Client: The target is a bacterial acylphosphatase.

Target sequence: MEIVRKHIRFTGMVQGVGFRYKSSYVARSLGITGWVRNNADDSVEMEAQGTEEQIYRLLKMLNKDSYIRIDKIETDKLPVENAERSFRIIGY

Starting nanobody: QLQLVESGGGLVQAGGSMRLSCAASRNVDYLSLGWHRQAPGKQRELVAKIFEDTTQYADSVKGRFTISRDNTKNTVYLQMNSLKVEDTAVYYCAAFDLRTAEYYWGQGTQVTVSS

Co-folded model of the target and the binder:
Amino acid sequence: MEIVRKHIRFTGMVQGVGFRYKSSYVARSLGITGWVRNNADDSVEMEAQGTEEQIYRLLKMLNKDSYIRIDKIETDKLPVENAERSFRIIGY
Amino acid sequence: QLQLVESGGGLVQAGGSMRLSCAASRNVDYLSLGWHRQAPGKQRELVAKIFEDTTQYADSVKGRFTISRDNTKNTVYLQMNSLKVEDTAVYYCAAFDLRTAEYYWGQGTQVTVSS
Repeated sequence: MEIVRKHIRFTGMVQGVGFRYKSSYVARSLGITGWVRNNADDSVEMEAQGTEEQIYRLLKMLNKDSYIRIDKIETDKLPVENAERSFRIIGY
Repeated sequence: QLQLVESGGGLVQAGGSMRLSCAASRNVDYLSLGWHRQAPGKQRELVAKIFEDTTQYADSVKGRFTISRDNTKNTVYLQMNSLKVEDTAVYYCAAFDLRTAEYYWGQGTQVTVSS
């Protein structure tokens, strides 16, 4: 299956609710590489690289969480990063 | 491709109840469904959402509003109890496809709560 890279922005009750921990845990278990961070405007921003099915499963798991409330998801396609091997929580 | 049609809005006294319905033109089992509202001069805000067995609510409506769905009728409901004047808004049914990141919106239904 083809590897893709997406920029994803999450709005809602997404900070202070374990979003970054859950997203990094699930991403690593699925084989997704990239990063996640909190933004100053209370949104969460992510770059995720994997198959479309892997990224869908990540989004599904986040949308099912009882403490995370995602009100809006925005996605954009990005060029693939061939050397990337991890999924990390990063800073601003 | 997906049409959402709201019904059930109107005028109601504060403290009253109202039930909104949203009929989908086709199967929506795999979608995240919800209700949003927009009061005059304000941004559209999430009221309630349902995805599979998980429901979530805006803090302002918790304990007063209940979202539910009937998959056999492709319909989502919003039961609104203990209505307040500040609940006055246009209420929109929404569906979100997690695979495509596309939103589908209904035309909206006006809910007006008089004191």

Consultant: All structures and binding outcomes here are computed from modelled interfaces, not measured.

Client: Numbering each chain sequentially, take Q56D with Y57R in the binder's CDR2. True or false: predicted binding changes very little.

Consultant: False; predicted binding deteriorates sharply. Q56 hydrogen-bonds to the backbone of target D65 and I68 and rests against target R69, which Y57 only grazes. The variant has no reliable bound structure, and the effects of the two substitutions cannot be separated.

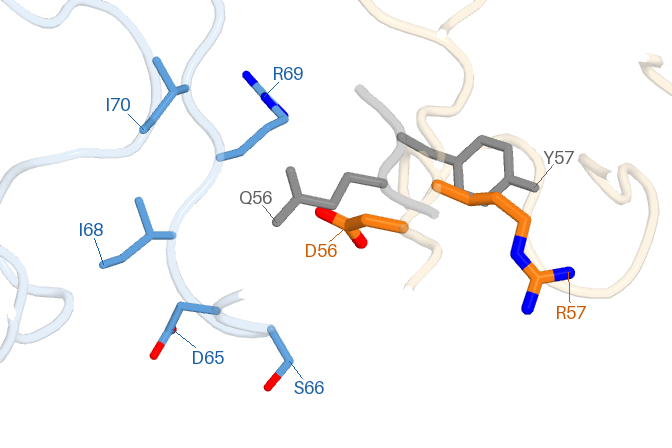
Q56D and Y57R near target D65, S66, I68, R69 and I70, with old side chains gray, new ones orange and target residues blue. Each close-up shows one of several predicted models, with close polar atoms joined by dashes; the text follows the consensus of the predictions, so the two can differ.

Client: Claim: the F96L variant, in CDR3, is a better predicted binder than the parent sequence. Agree or disagree?

Consultant: Agree, it is predicted to bind better. Both side chains sit against target I73, and binder L98 gains a contact with target K60. The smaller leucine may let the loop settle while preserving the hydrophobic contact. F96L joins the parent sequence.

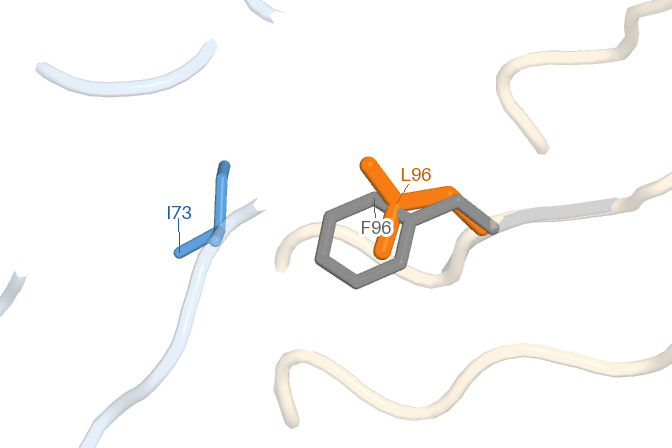
F96L beside target I73.

Client: Statement: L98F, in CDR3, would impair modelled recognition of the target. True?

Consultant: True, modelled recognition is severely impaired. L98 lies against Y56, K60 and N63 on a target helix. With phenylalanine no convincing complex emerges, perhaps because the rigid ring fits that surface poorly.

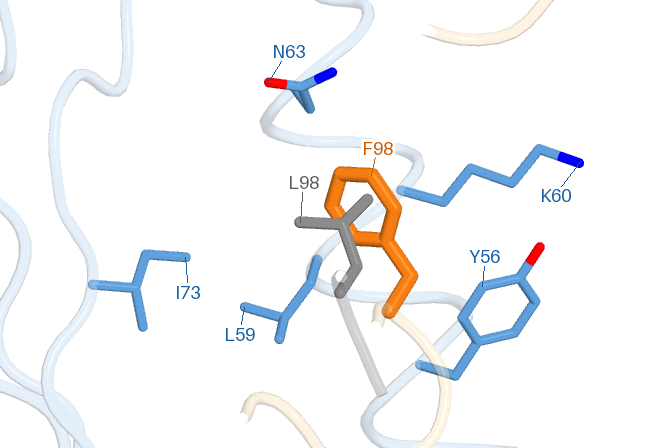
L98F among target Y56, L59, K60, N63 and I73.

Client: If you tried E52D in the binder's CDR2, what outcome would you anticipate?

Consultant: A steep decline in predicted binding. Binder E52 forms salt bridges with target K60 and K64. Aspartate keeps the charge but is one carbon shorter, so reach may matter, although the variant's placement is too uncertain to tell.

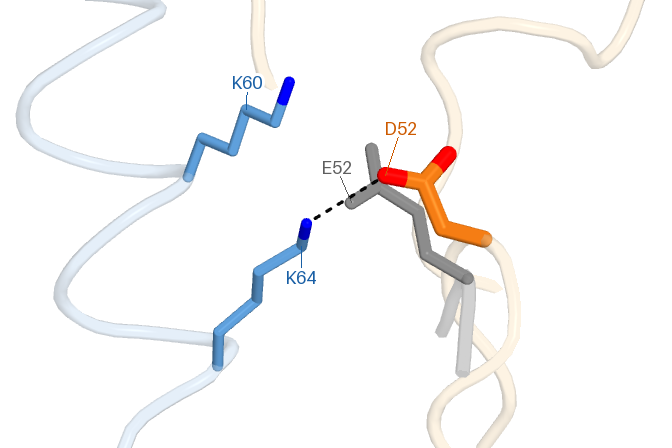
E52D with target K60 and K64.

Client: State how the T54V substitution in CDR2 alters the modelled interaction.

Consultant: The modelled interaction is greatly diminished. T54 rests against target K64, whereas the variant finds no dependable binding position. Valine is similar in size but has a methyl in place of the hydroxyl, which suggests that the hydroxyl matters in this parent sequence.

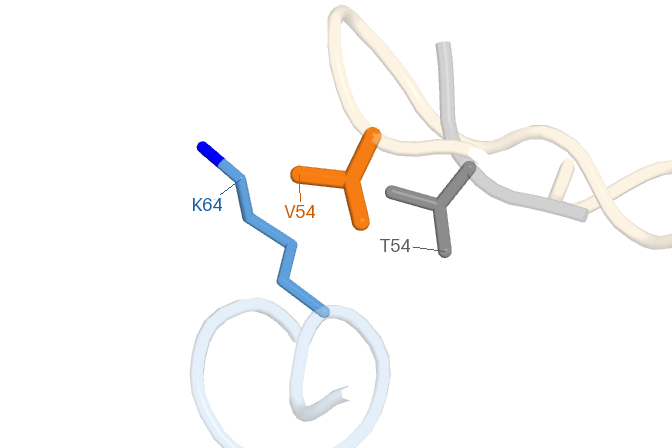
T54V next to target K64.

Client: If we introduced D53F and T54S into CDR2, should we expect the binder to improve?

Consultant: No, expect a large decline. Binder D53 only brushes target K64, while T54 leans on it, and the variant cannot be placed with confidence. Serine keeps the hydroxyl, so the cost could come from the missing methyl, the exchange of an acid for an aromatic ring, or both.

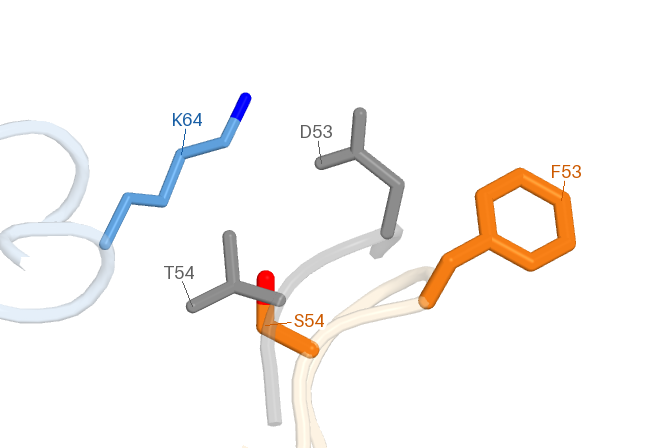
D53F and T54S near target K64.

Client: True or false: compared with the parent sequence, Q56W changes predicted binding very little.

Consultant: False; predicted binding deteriorates badly. The glutamine amide hydrogen-bonds to the backbone of target loop residues D65 and I68, beside R69. Tryptophan gives no trustworthy complex, plausibly because its bulky indole cannot reproduce those bonds.

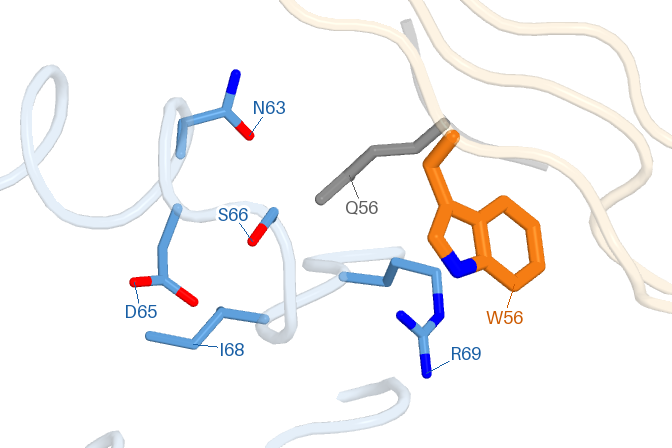
Q56W with target N63, D65, S66, I68 and R69.

Client: Claim: the R99P variant, in CDR3, is a better predicted binder. Agree or disagree?

Consultant: Disagree; it is predicted to bind far worse. R99 makes a salt bridge with target E53 and lies against target Y56. Proline removes the charge and constrains the loop backbone, and either might explain why no clear binding mode appears.

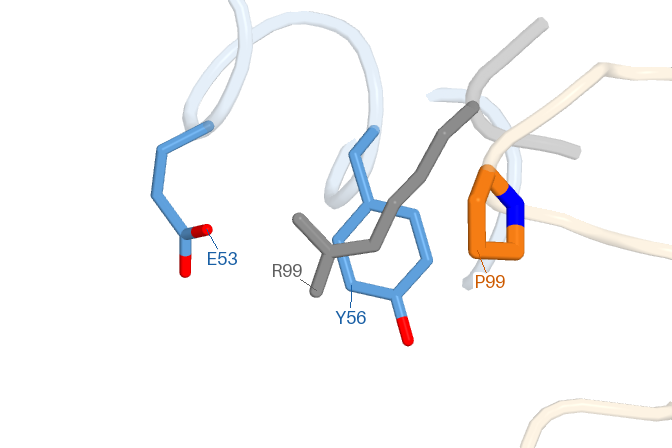
R99P beside target E53 and Y56.

Client: Statement: K49Y in CDR2 with L96Y in CDR3 would impair predicted recognition. True?

Consultant: True, predicted recognition suffers greatly. K49 hydrogen-bonds to target N63 and the backbone of target I70, while L96 touches target I73. Two tyrosines may crowd this region, but the variant has no reliable structure, and neither substitution can be blamed alone.

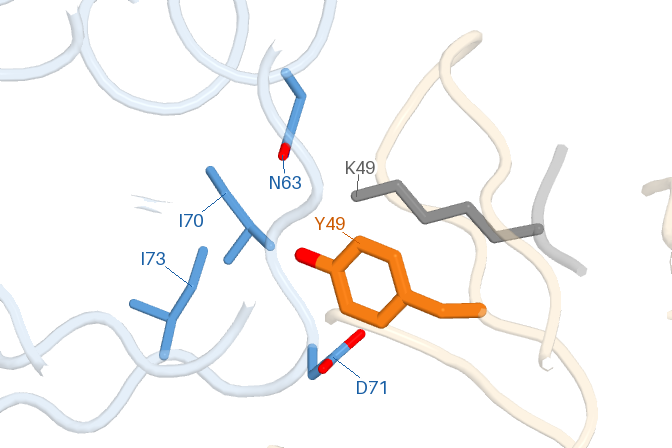
K49Y with target N63, I70, D71 and I73.

Client: If you tried L98I in the binder, what would you anticipate?

Consultant: A large decline in predicted binding. Leucine's fit against target Y56, K60 and N63 gives way to an uncertain placement. Isoleucine is the same size but branches nearer the backbone, so shape seems to matter here beyond hydrophobicity.

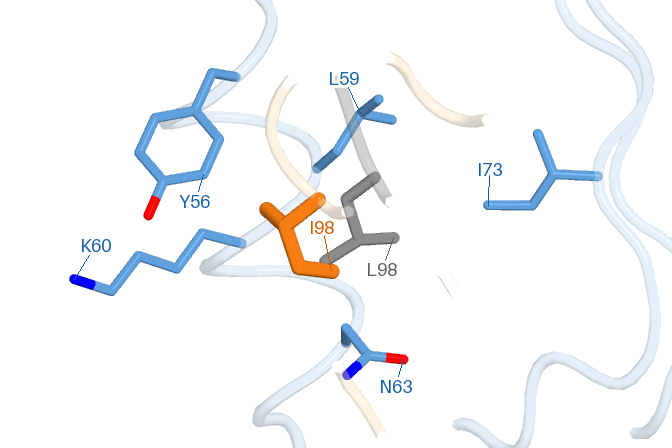
L98I among target Y56, L59, K60, N63 and I73.

Client: State how T54D alters the computed interaction.

Consultant: The computed interaction is strongly diminished. T54 contacts target K64, and an acid beside that lysine might seem attractive, yet no credible complex forms in the model. Added charge next to binder E52 and D53 could be unfavorable, though that would not explain valine's result. This parent sequence may depend on threonine's particular shape and polarity.

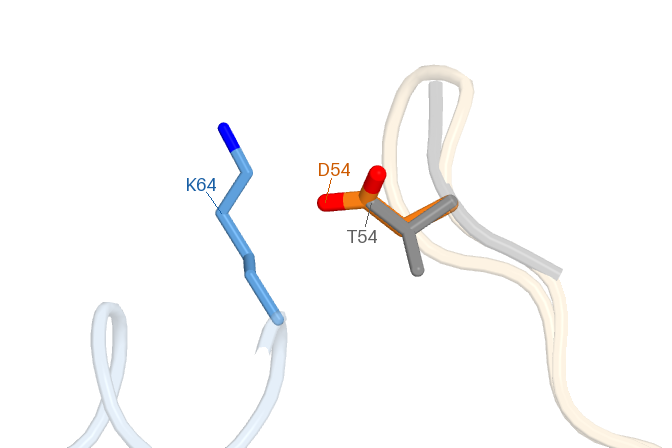
T54D near target K64, with the variant laid onto the parent's pose.

Client: If we introduced Y103S into CDR3, should we expect the binder to improve?

Consultant: Yes, improvement is expected. Y103 hydrogen-bonds to the backbone of target strand residues D71 and I73 and rests on K72. Serine keeps the K72 contact and the I73 bond.

Elsewhere, binder L96 reaches target I70, the backbone of binder A101 bonds to target T75, and binder K49 switches its backbone partner from target I70 to N63. Binder L46 loses its packing against target D71, as does binder T54 against target K64. The smaller side chain seems to let the interface reseat. Y103S joins the parent sequence.

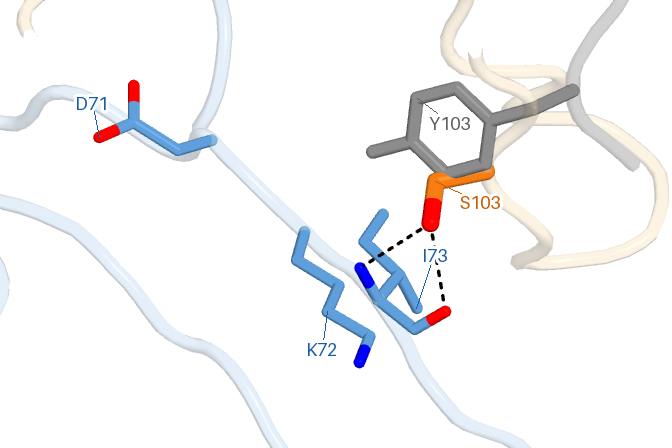
Y103S along target D71, K72 and I73.

Client: True or false: R99G changes predicted binding very little.

Consultant: True, predicted binding is about the same. In this parent sequence R99 rests on target Y56 without the earlier salt bridge. Glycine only skims target K6, E52 and Y56, while binder S103 gains a backbone-to-backbone bond with target I73. Arginine appears dispensable here, hinting that proline's cost comes from backbone constraint, though the backgrounds differ. The parent sequence keeps R99.

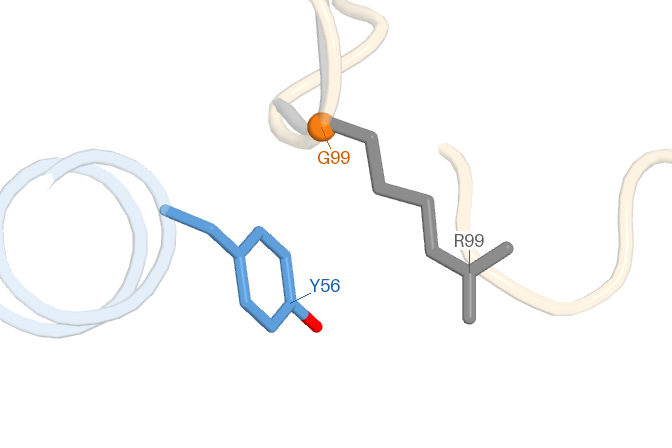
R99G beside target Y56.

Client: Claim: the S103D variant is a better predicted binder than the parent sequence. Agree or disagree?

Consultant: Disagree; it is predicted to bind much worse. Aspartate still touches target K72 but loses the bond to the target I73 backbone. Binder A101 also loses its bond to target T75. New contacts from binder Q56 to target I68 and from A101 to I73 apparently do not compensate. Serine and tyrosine can both donate a side-chain hydrogen bond, which a carboxylate cannot, and that may be the difference.

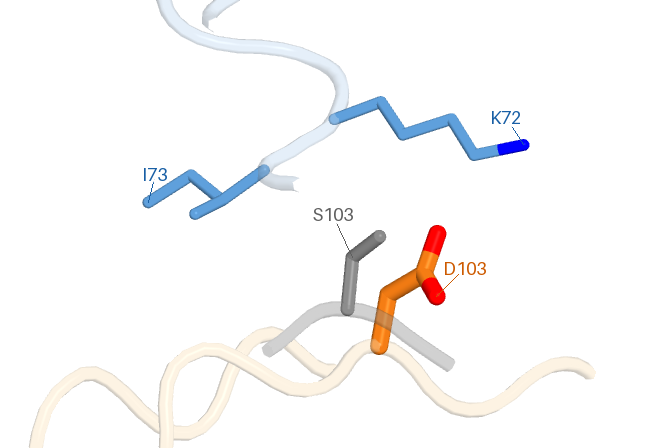
S103D with target K72 and I73.

Client: Statement: F51L in CDR2 with L98W in CDR3 would impair modelled recognition. True?

Consultant: True, modelled recognition is heavily impaired. F51 lies against target K60 and K64, and L98 against target Y56, L59 and N63. The variant has no well-defined bound position. A poor fit for tryptophan would agree with the other substitutions at 98, but F51L may contribute too.

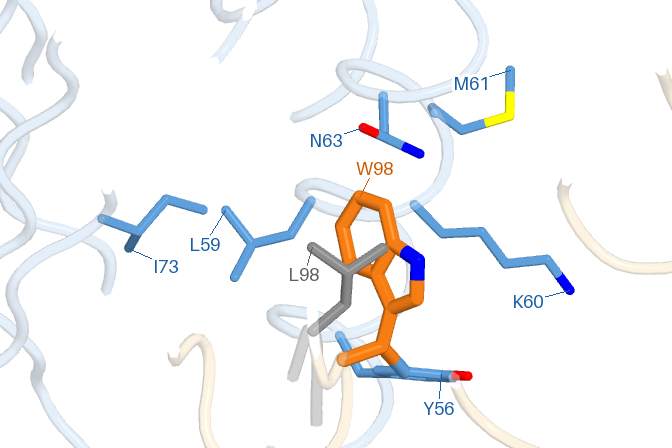
L98W among target Y56, L59, K60, M61, N63 and I73.

Client: If you tried L98F now that the parent sequence carries S103, what would you anticipate?

Consultant: Again a large decline in predicted binding. This time the ring keeps leucine's contacts with target Y56, L59 and N63 and adds I73, but binder S32 loses its hydrogen bond to target N63. The extra bulk may disturb its neighbors, so touching more of the target need not help.

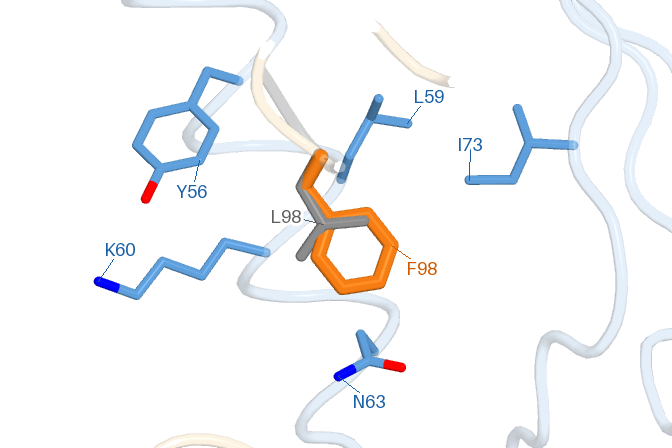
L98F with target Y56, L59, K60, N63 and I73.

Client: State how Q56F alters the predicted interaction.

Consultant: It leaves predicted binding essentially unaltered. Here binder Q56 only grazes target D65, S66 and I68. Phenylalanine settles against target R69, binder S103 gains a backbone-to-backbone bond with target I73, and binder K49 loses its bond to the target N63 backbone. The position may be more tolerant now that glutamine has no hydrogen bonds to lose. The parent sequence keeps Q56.

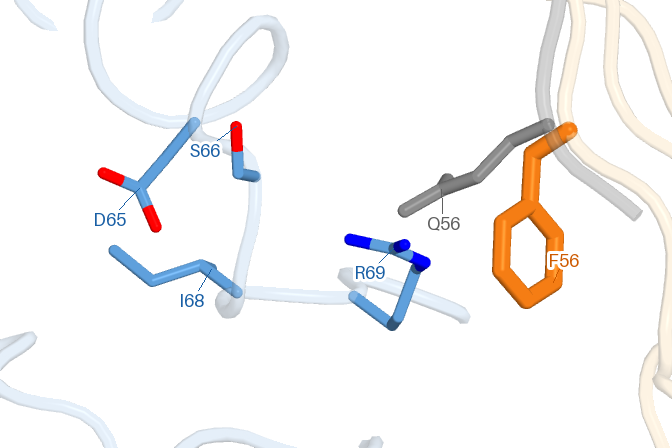
Q56F near target D65, S66, I68 and R69.

Client: If we introduced E52W and T54D together, should we expect the binder to improve?

Consultant: Yes, improvement is expected. Binder E52 gives up its salt bridges with target K60 and K64, and tryptophan makes no consistent target contact. Position 54 only brushes K64 before and after. Elsewhere, binder Y30 meets target Y56, binder Q56 bonds to the target K64 backbone, and binder L98 regains target K60. Binder F51 loses its contact with K64, and binder R99 its contact with Y56.

The contacts at the substituted positions do not explain the gain. Removing E52 might make an acid at 54 tolerable, but Y103S also separates this variant from the lone T54D, so neither substitution earns individual credit. Both are kept.

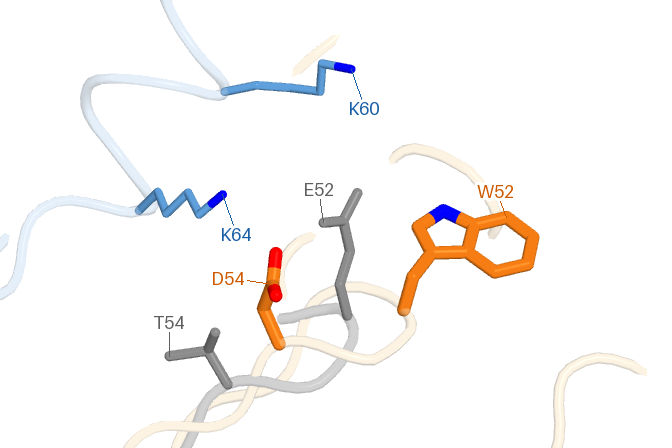
E52W and T54D with target K60 and K64.

Client: Which design is best overall in the predictions?

Consultant: The one carrying E52W, T54D, F96L and Y103S. It is predicted to bind far better than the starting nanobody, and its interface is modelled with confidence.

Final sequence: QLQLVESGGGLVQAGGSMRLSCAASRNVDYLSLGWHRQAPGKQRELVAKIFWDDTQYADSVKGRFTISRDNTKNTVYLQMNSLKVEDTAVYYCAALDLRTAESYWGQGTQVTVSS

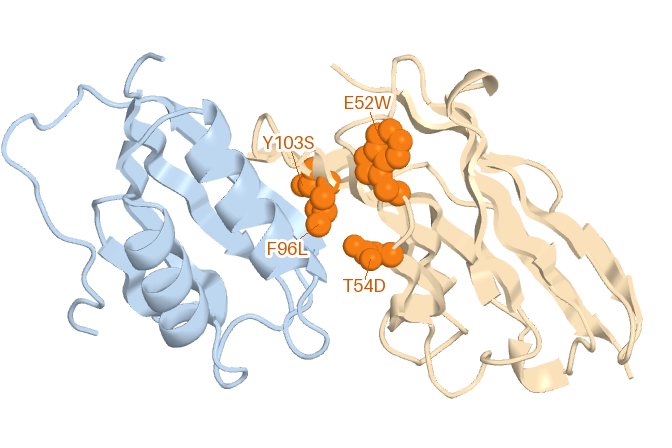
The whole final complex, with the target pale blue, the binder pale orange and side chains that differ from the start as orange spheres.

Client: What does this target want from a binder?

Consultant: On the target's helix, the predictions favor leucine at binder position 98, fitted against Y56, L59, K60 and N63. Around it, the binder's aromatic Y30 and F51 cover target Y56 and K60, and its polar S32, K49 and Q56 hydrogen-bond to target N63 or K64. Binder R99 pairs with target E53 in the final model, though glycine is tolerated in an earlier background.

Along the target's strand, they favor leucine at binder 96 against I70 and I73, and a small hydrogen-bond donor, serine, at binder 103 for the I73 backbone. Binder A101 and W105 add bonds to target T75 and D71, and binder L46 rests on nearby target R69.

They argue against aromatic rings or isoleucine at binder 98, proline at 99, aspartate at 103, and replacing Q56 while it bonds to the target backbone. Binder positions 52 and 54 are best judged together and in context, since T54D appears in both a much weaker predicted binder and the strongest.